# Antibody variants against a Leptospira thioredoxin domain-containing protein

The antibody Fv covers a surface of loops, helices and a little strand on a thioredoxin domain-containing protein from Leptospira, where aromatic rings and prolines lie among polar and charged side chains. None of these antibodies has been made or assayed, so every structure and outcome is a computed prediction.

Target sequence: MKQYTIRTLISIFIFALLQCGSGIELTELPIGGNIEAIDKTGTKVNLQSFPEPVLLVFFGYTYCPDFCPNTFAKIKAATEGLSSLEKNHFRVIFVSIDPERDSTETVNKYVQFYIPNASGFSFDLATTNQIVKQYAAYVEKTKDGLSFDHSTYVYVLDSKRKTRKLIKSTDPKEVITKTIQALSGNSVQSK

Starting antibody: VH: QVQLVQSGAEVKKPGASVKVSCKASGYTFSAYAINWMRQAPGQGLEWMGWISPTRGHTTYADKFQGRVTFTLDTSISTAYMELSRLRSDDTAVYYCARLVFDGPDLDIETIWGQGTLVTVSS VL: DVVMTQSPLSLPVTLGQPASISCRSSQSLLNVDGLNLLHWYLQKPGQSPQLLIYEASNRASGVPDRFSGSGSGTDFTLKISRVEAEDVGVYYCMQSFQGRRTFGQGTKLEIK

Predicted complex (target, then binder):
């Protein structure tokens, strides 16, 4: 009885540690975070006003030929197996880096075409540059002025809009799935 | 089955135009851009540009700017390429393709059409 | 547009032997995230091209591990460790930097 109980507890403990050890690093990062600004329509945007406990922030533009569609495809693939309840726990936030060509209306329709639970925004150039700097993103317009070389990270914000993860284009889609699930569980504990 | 099926071969005279169709099936046509390429006999591949389904955004290769037009009909999942003021050196096989990069996570493949031979001769 | 230069343009190879194809770009293909936007396609006789390698070094789904890609910036290499009869065709590098695309001239691989 004693020896069996001790061995069983050790096995359970080791198994639990291995499962936790396969989890996602979610340390709060000193970049990104809440966005509070006036968009090009004059509407106040505040990411804290969204009800979803998880936000996936992504920078791009509607003329993007490949990286933006590929990122949306990855997010869709990562989230299509989520339950109906879990799908209500995240939203994609798409911020345009091309305010000269992108209106808020255009960007919002663009992102929602790929991801139904998404919101798109375009700010003036000064605000755009400020947000890009806040997220430590890189944006460089090409010599022909028609494209951008830009950061392709997905920035994951928690319910307090702290950045908890940078998801690289090279990360497997399961990183997106697991991060949403982990941070959605934290939202159940919300204030 | 994911497919891109192109219209049949065409013979044109110099100065004419040609319009090649590319019909998609087996995937959400409006979610992915269509690229157009051509390949002259015995020559390499040449990118002509692409069209994005979102509002019909187009990018044309410099060589073809002003002579090529890409369009979409999303109701029938079809893309079109029209090349005007044809010359004999426009004789080529023309391809449409969905060019996506098959990452570890994407269930999406790069797919090419079967090609359309356009012959320009007097 | 970015110019892509392949070498050699003709590559006769004995079955079972290695093959190597070089691709050079007129400018760096390294994006801000450190990805090399250089891809390799194979066009087998009578077929449309098929993707072999994306982003310099990643094999596409279903591509045998005898194919490998390497390089960075402006210089890239495709290697076949052991050439098989089904590898015959024309190999193209293609860049996708900044939303535009350019193919190399092609390398015709043949069995001696």
């Amino acid at each position: 009885m004693k020896q069996y109980t001790i061995r069983t507890l050790i096995s359970i403990f080791i198994f639990a540690l291995l499962q936790c050890g396969s989890g996602i690093e979610l340390t709060e990062l000193p970049i990104g975070g809440n966005i509070e600004a006036i968009d090009k329509t004059g509407t106040k945007v505040n990411l804290q006003s969204f009800p979803e406990p998880v936000l996936l922030v992504f920078f791009g533009y509607t003329y993007c030929p490949d990286f933006c569609p590929n990122t949306f495809a990855k997010i869709k693939a990562a989230t299509e197996g989520l339950s109906s309840l879990e799908k209500n726990h995240f939203r994609v936030i798409f911020v345009s880096i091309d305010p000269e060509r992108d209106s808020t209306e255009t960007v919002n329709k663009y992102v929602q075409f790929y991801i139904p639970n998404a919101s798109g925004f375009s700010f003036d150039l000064a605000t755009t540059n400020q947000i890009v700097k806040q997220y430590a993103a890189y944006v460089e317009k090409t010599k022909d002025g028609l494209s951008f070389d830009h950061s392709t990270y997905v920035y994951v914000l928690d319910s307090k809009r702290k950045t908890r993860k940078l998801i690289k284009s090279t990360d497997p889609k399961e990183v997106i799935t697991k991060t949403i699930q982990a941070l959605s569980g934290n939202s159940v504990q919300s204030k | 089955q994911v497919q891109l099926v192109q219209s049949g071969a065409e013979v044109k005279k110099p100065g004419a135009s040609v319009k090649v169709s590319c019909k998609a099936s087996g995937y959400t046509f409006s979610a992915y851009a269509i690229n157009w390429m051509r390949q002259a006999p015995g020559q390499g591949l040449e990118w002509m540009g692409w069209i994005s389904p979102t509002r019909g955004h187009t990018t044309y290769a410099d060589k073809f700017q002003g002579r090529v037009t890409f369009t979409l009909d999303t109701s029938i999942s079809t893309a079109y390429m029209e090349l005007s003021r044809l010359r004999s050196d426009d004789t080529a096989v023309y391809y449409c393709a969905r060019l996506v990069f098959d990452g570890p996570d994407l269930d999406i493949e790069t797919i090419w059409g079967q090609g359309t031979l356009v012959t320009v001769s007097s | 547009d970015v110019v892509m230069t392949q070498s050699p343009l003709s590559l006769p190879v004995t079955l079972g032997q290695p093959a190597s194809i070089s691709c050079r770009s007129s400018q760096s293909l390294l994006n801000v995230d450190g990805l090399n936007l250089l891809h390799w396609y194979l066009q087998k006789p009578g077929q449309s091209p098929q993707l072999l390698i994306y982003e310099a070094s990643n094999r596409a789904s279903g591509v045998p591990d005898r194919f490998s890609g390497s390089g960075s910036g402006t210089d890239f290499t495709l290697k076949i460790s052991r050439v098989e009869a089904e590898d015959v065709g024309v190999y193209y590098c293609m860049q996708s930097f900044q939303g535009r695309r350019t193919f190399g001239q092609g390398t015709k691989l043949e069995i001696k």

Residues are numbered sequentially along each chain, without an antibody numbering scheme. Antibody residues are marked heavy or light. Each trial makes an edit to the working design, the best variant so far, and is compared with it.

1. Heavy I108T, in CDR-H3, is predicted to be deleterious. It puts a smaller, polar side chain in place of a hydrophobic one. Neither antibody can be placed reliably on the target, so there are no contacts to explain the difference. Heavy I108 stays.

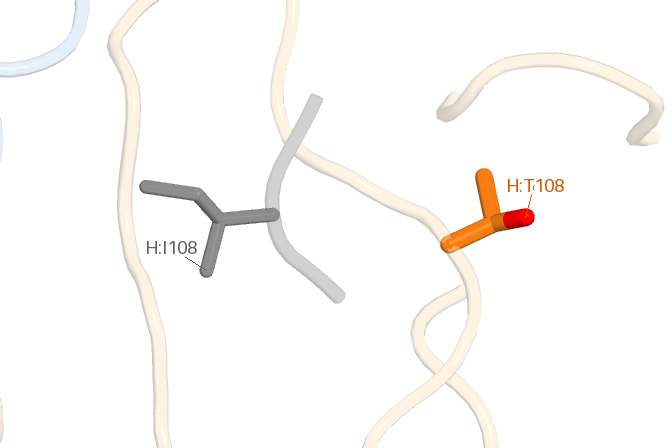
Heavy I108T, with the old binder laid onto the new pose, the old side chain gray and the new one orange; target residues, blue in close-ups, are too distant to appear here. Only one of the repeated predictions is pictured each time, with dashes for its possible hydrogen bonds; the description keeps to bonds found in a majority of the models.

2. With heavy D105N, also in CDR-H3, predicted binding is weaker. The amide keeps roughly the shape of aspartate while removing its charge. The binding orientation is uncertain both before and after, which leaves the loss unexplained. The starting antibody remains the working design.

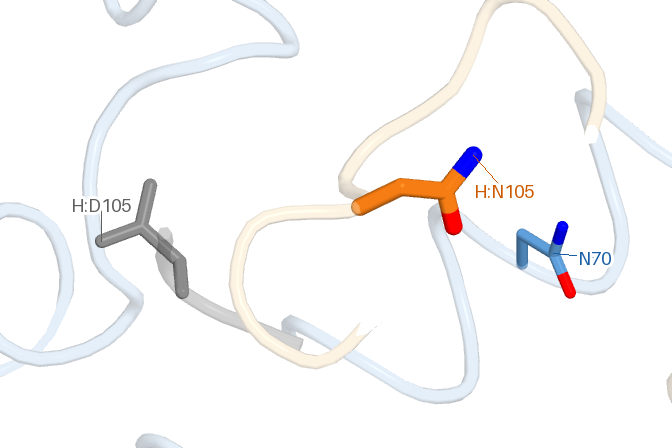
Heavy D105N beside target N70, with the old binder laid onto the new pose.

3. Heavy D102L, in the same loop, makes the antibody far more likely to bind, by the model. The complex now takes on a well-defined arrangement, with the leucine resting against target N70. The gain could come from that packing or from removing a carboxylate, which is costly to strip of water at an interface. This trial alone cannot separate the two. The edit is carried forward.

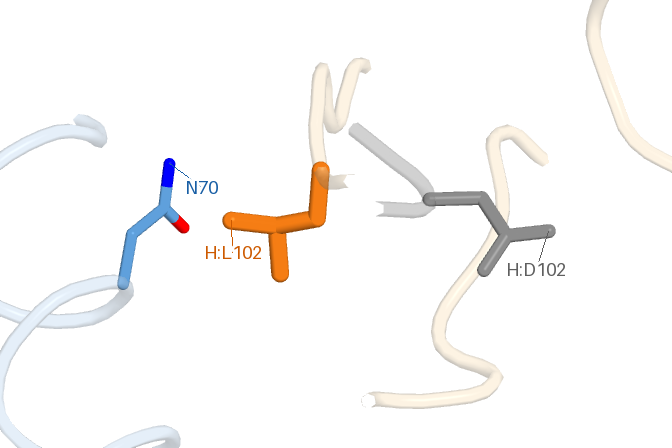
Heavy D102L with target N70.

4. With light D33F, in CDR-L1, predicted affinity decreases sharply. The aspartate lies against target T152 and hydrogen-bonds to both its side chain and its backbone. Phenylalanine can make neither bond and needs more room, and the complex no longer has a dependable orientation. This suggests that light D33 is a polar anchor, and it is retained.

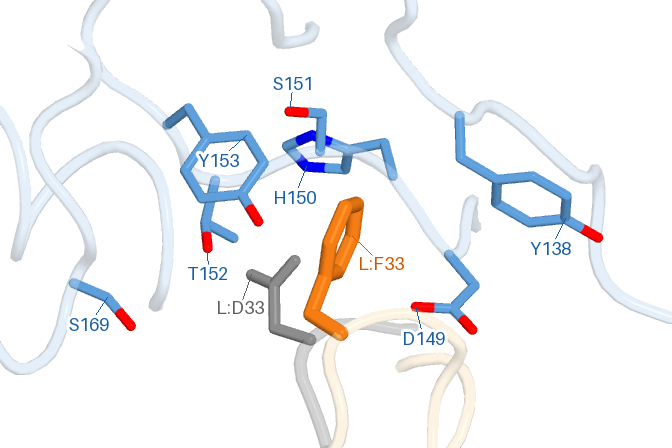
Light D33F among target Y138, D149, H150, S151, T152, Y153 and S169.

5. Heavy L106E, in CDR-H3, leaves the antibody less likely to bind, by the model. Both leucine and glutamate lie against target K74, on a helix, but no salt bridge appears despite the opposite charges. The backbone hydrogen bond from heavy D105 to target K173 is lost, while heavy A31 meets target Y114 and light D33 gains a hydrogen bond to target S151. Leucine probably suits the hydrocarbon stem of the lysine better, and it stays.

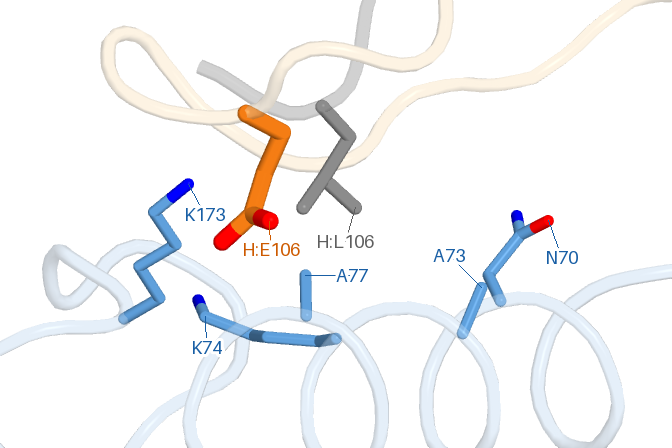
Heavy L106E with target N70, A73, K74, A77 and K173.

6. Heavy L102T is predicted to be neutral. The smaller threonine gives up the contact with target N70 and finds no lasting replacement, while heavy A31 comes against target F113. Since the leucine's packing seems dispensable, the gain in trial 3 more plausibly comes from removing aspartate. The working design keeps heavy L102.

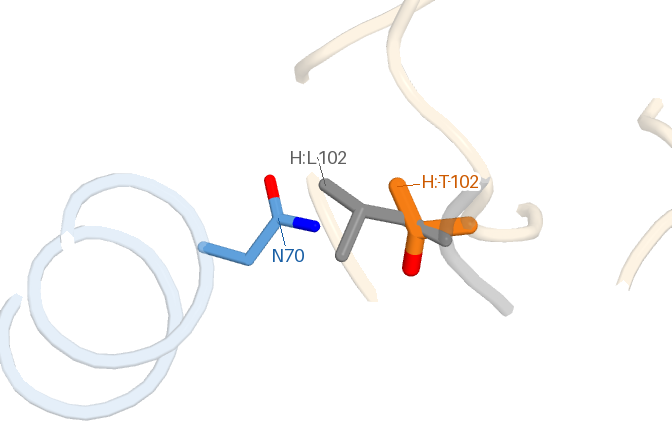
Heavy L102T next to target N70.

7. With heavy S52L, in CDR-H2, predicted affinity increases. Serine has no persistent contact with the target, whereas leucine reaches target Y63 in a loop. A longer, nonpolar side chain can cover part of an aromatic ring and shield it from water, which is the likely source of the benefit. Heavy L52 joins the working design.

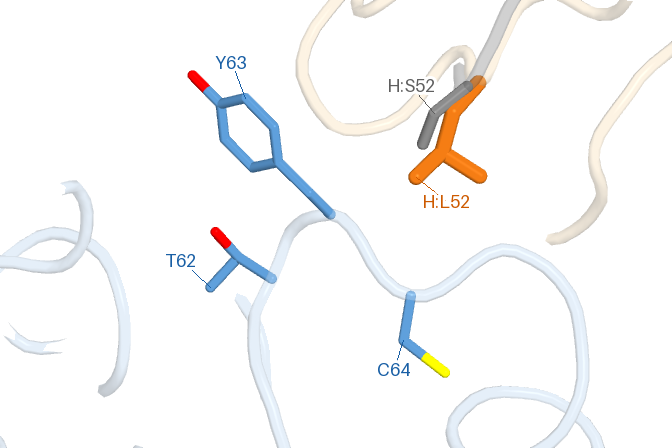
Heavy S52L with target T62, Y63 and C64.

8. Light G99A, in CDR-L3, is predicted to be beneficial. Glycine only grazes target P65 and S147. Alanine sits against target L146, and its backbone hydrogen-bonds to target D144 and S147. The methyl group adds a little nonpolar surface and restricts the backbone, perhaps holding the loop in a shape suited to those bonds. Other contacts shift too: light F97 meets target T142 and D149, and heavy L106 reaches target A73, while light Q98 leaves target T142 and heavy R55 leaves target T62. The edit is kept.

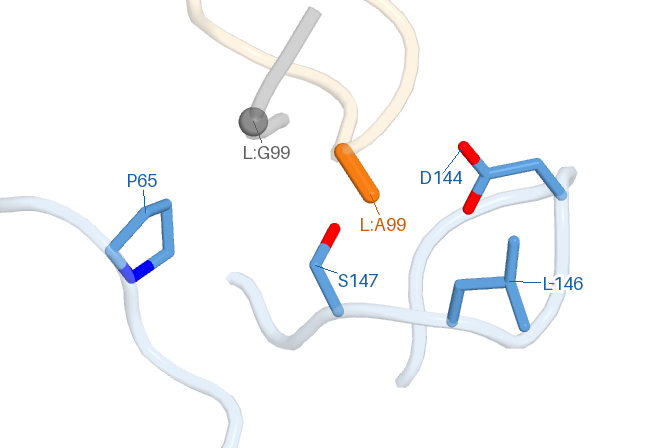
Light G99A with target P65, D144, L146 and S147.

9. Heavy L52I leaves predicted binding essentially unchanged. In the working design the leucine now touches both target Y63 and P65, and isoleucine does the same. This nonpolar patch appears indifferent to where the side chain branches. Heavy L52 remains.

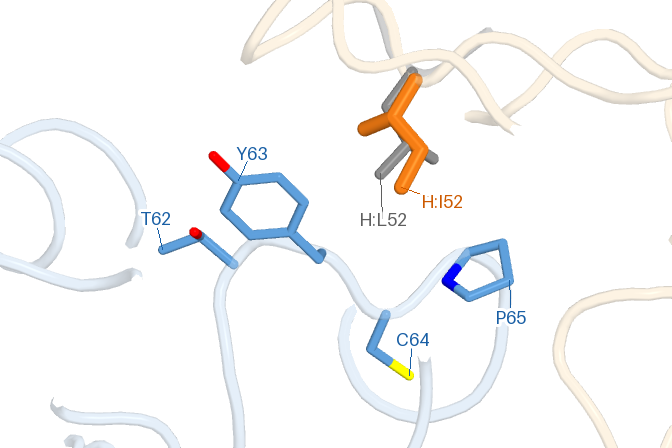
Heavy L52I beside target T62, Y63, C64 and P65.

10. With heavy R55L, in CDR-H2, predicted binding is stronger. Arginine rests on target T106, whereas leucine settles against target T62, K109 and Y110. Nearby, heavy H57 gains packing and a hydrogen bond with target T62, and heavy T54 trades its packing against target Y114 for a hydrogen bond to it. A compact hydrophobic residue plausibly fits the tyrosine ring and lysine stem better, and it also removes a positive charge near that lysine. Heavy L55 is carried forward.

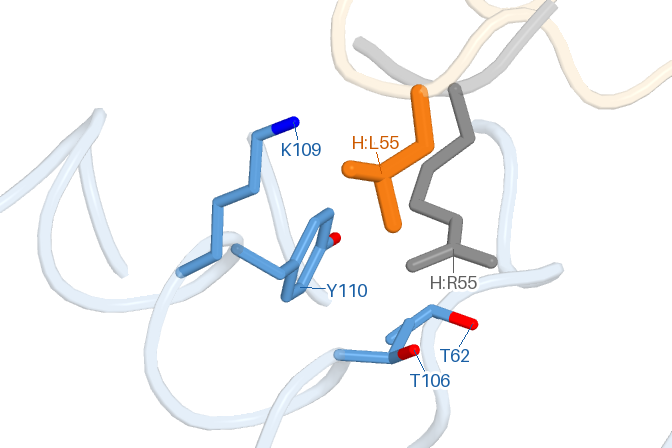
Heavy R55L with target T62, T106, K109 and Y110.

11. Heavy L102I, back in CDR-H3, is predicted to be neutral. Isoleucine lies against target N70 just as leucine does, consistent with a position that asks little of side-chain shape. The working design is unchanged.

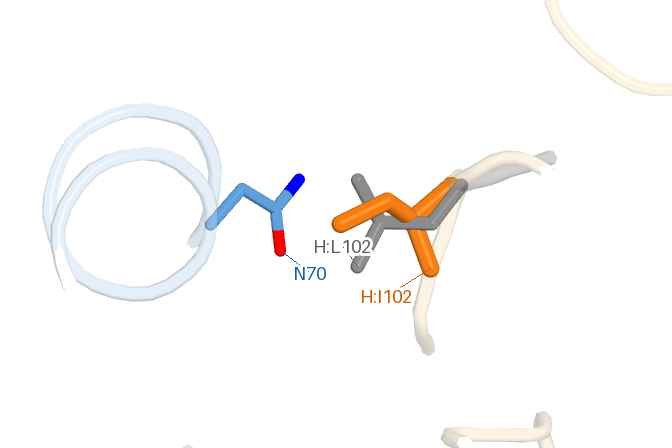
Heavy L102I with target N70.

12. With heavy L102G, the antibody is about as likely to bind as before, by the model. Removing the side chain ends its contact with target N70, which heavy L106 now touches. Heavy D105 loses its backbone hydrogen bond to target K173 but packs against target P172 and K173. The loop seems able to compensate, and its tolerance of glycine strengthens the inference that aspartate is the liability at heavy 102. Leucine is retained.

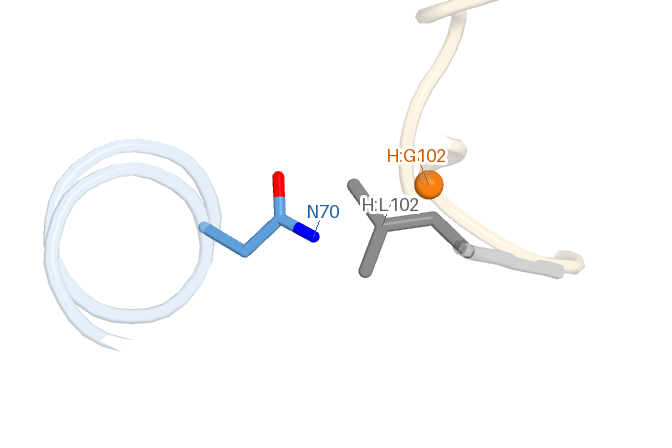
Heavy L102G beside target N70.

13. Heavy L102T, now made in a working design that includes the CDR-H2 and CDR-L3 edits, leaves predicted affinity about the same. Here threonine preserves the leucine's contact with target N70, unlike in trial 6. The matching outcomes suggest that this contact counts for little. Heavy L102 stays.

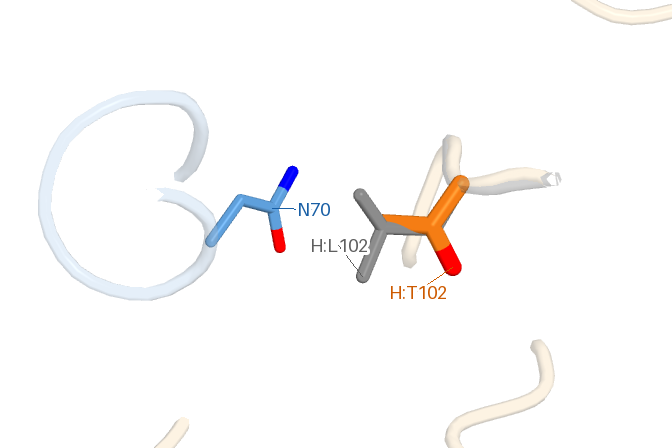
Heavy L102T with target N70.

14. Heavy I108V, in CDR-H3, makes no appreciable difference to predicted binding. Isoleucine only brushes target A73, and the shorter valine has no consistent contact, so there is apparently little to lose. Valine is close in size to the threonine of trial 1, hinting that polarity matters more than length here, although the two trials start from different antibodies. The edit is not adopted.

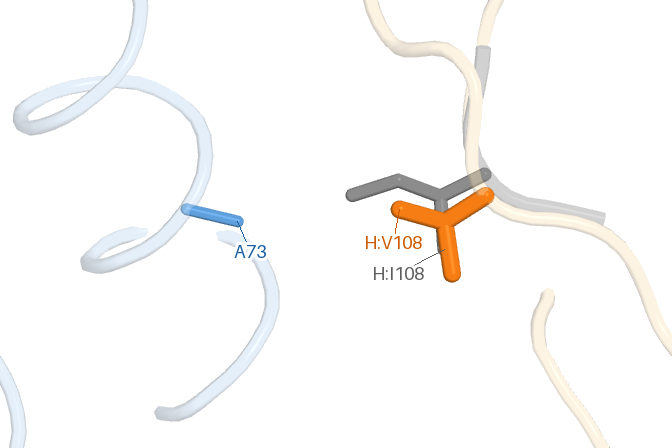
Heavy I108V near target A73.

The best design overall is the one from trial 10, carrying heavy S52L/R55L/D102L and light G99A. Its predicted binding is far stronger than that of the starting antibody, and its interface is modelled with confidence.

Final antibody: VH: QVQLVQSGAEVKKPGASVKVSCKASGYTFSAYAINWMRQAPGQGLEWMGWILPTLGHTTYADKFQGRVTFTLDTSISTAYMELSRLRSDDTAVYYCARLVFLGPDLDIETIWGQGTLVTVSS VL: DVVMTQSPLSLPVTLGQPASISCRSSQSLLNVDGLNLLHWYLQKPGQSPQLLIYEASNRASGVPDRFSGSGSGTDFTLKISRVEAEDVGVYYCMQSFQARRTFGQGTKLEIK

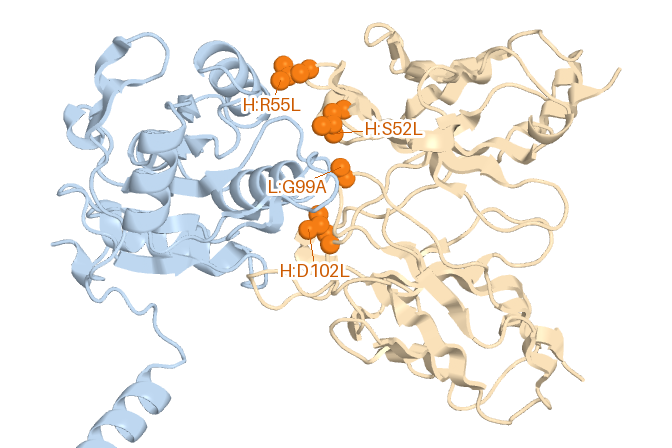
The whole final complex, with the target pale blue, the antibody pale orange and the side chains that differ from the start as orange spheres.

Against this target, the predictions favor nonpolar packing from the heavy chain and well-placed hydrogen bonds from the light chain. In CDR-H2, they prefer leucine or isoleucine to serine at heavy 52, which joins heavy W50 over target Y63 and P65. They also prefer leucine to arginine at heavy 55, against target T62, K109 and Y110. In CDR-H3, they favor leucine at heavy 106, beside target A73 and K74, while heavy 102 accepts leucine, isoleucine, threonine or glycine.

On the light chain, the predictions favor aspartate at 33, bonded to target T152, and alanine over glycine at 99, where the backbone engages target D144 and S147. Light R101 forms a modelled salt bridge with target D66, though no trial tests its worth.

The residues to avoid, by the model, are above all aspartate at heavy 102 and phenylalanine at light 33, followed by glutamate at heavy 106 despite the neighboring target lysine. Asparagine at heavy 105 and threonine at heavy 108 are also disfavored, but that evidence comes only from antibodies whose placement on the target is uncertain.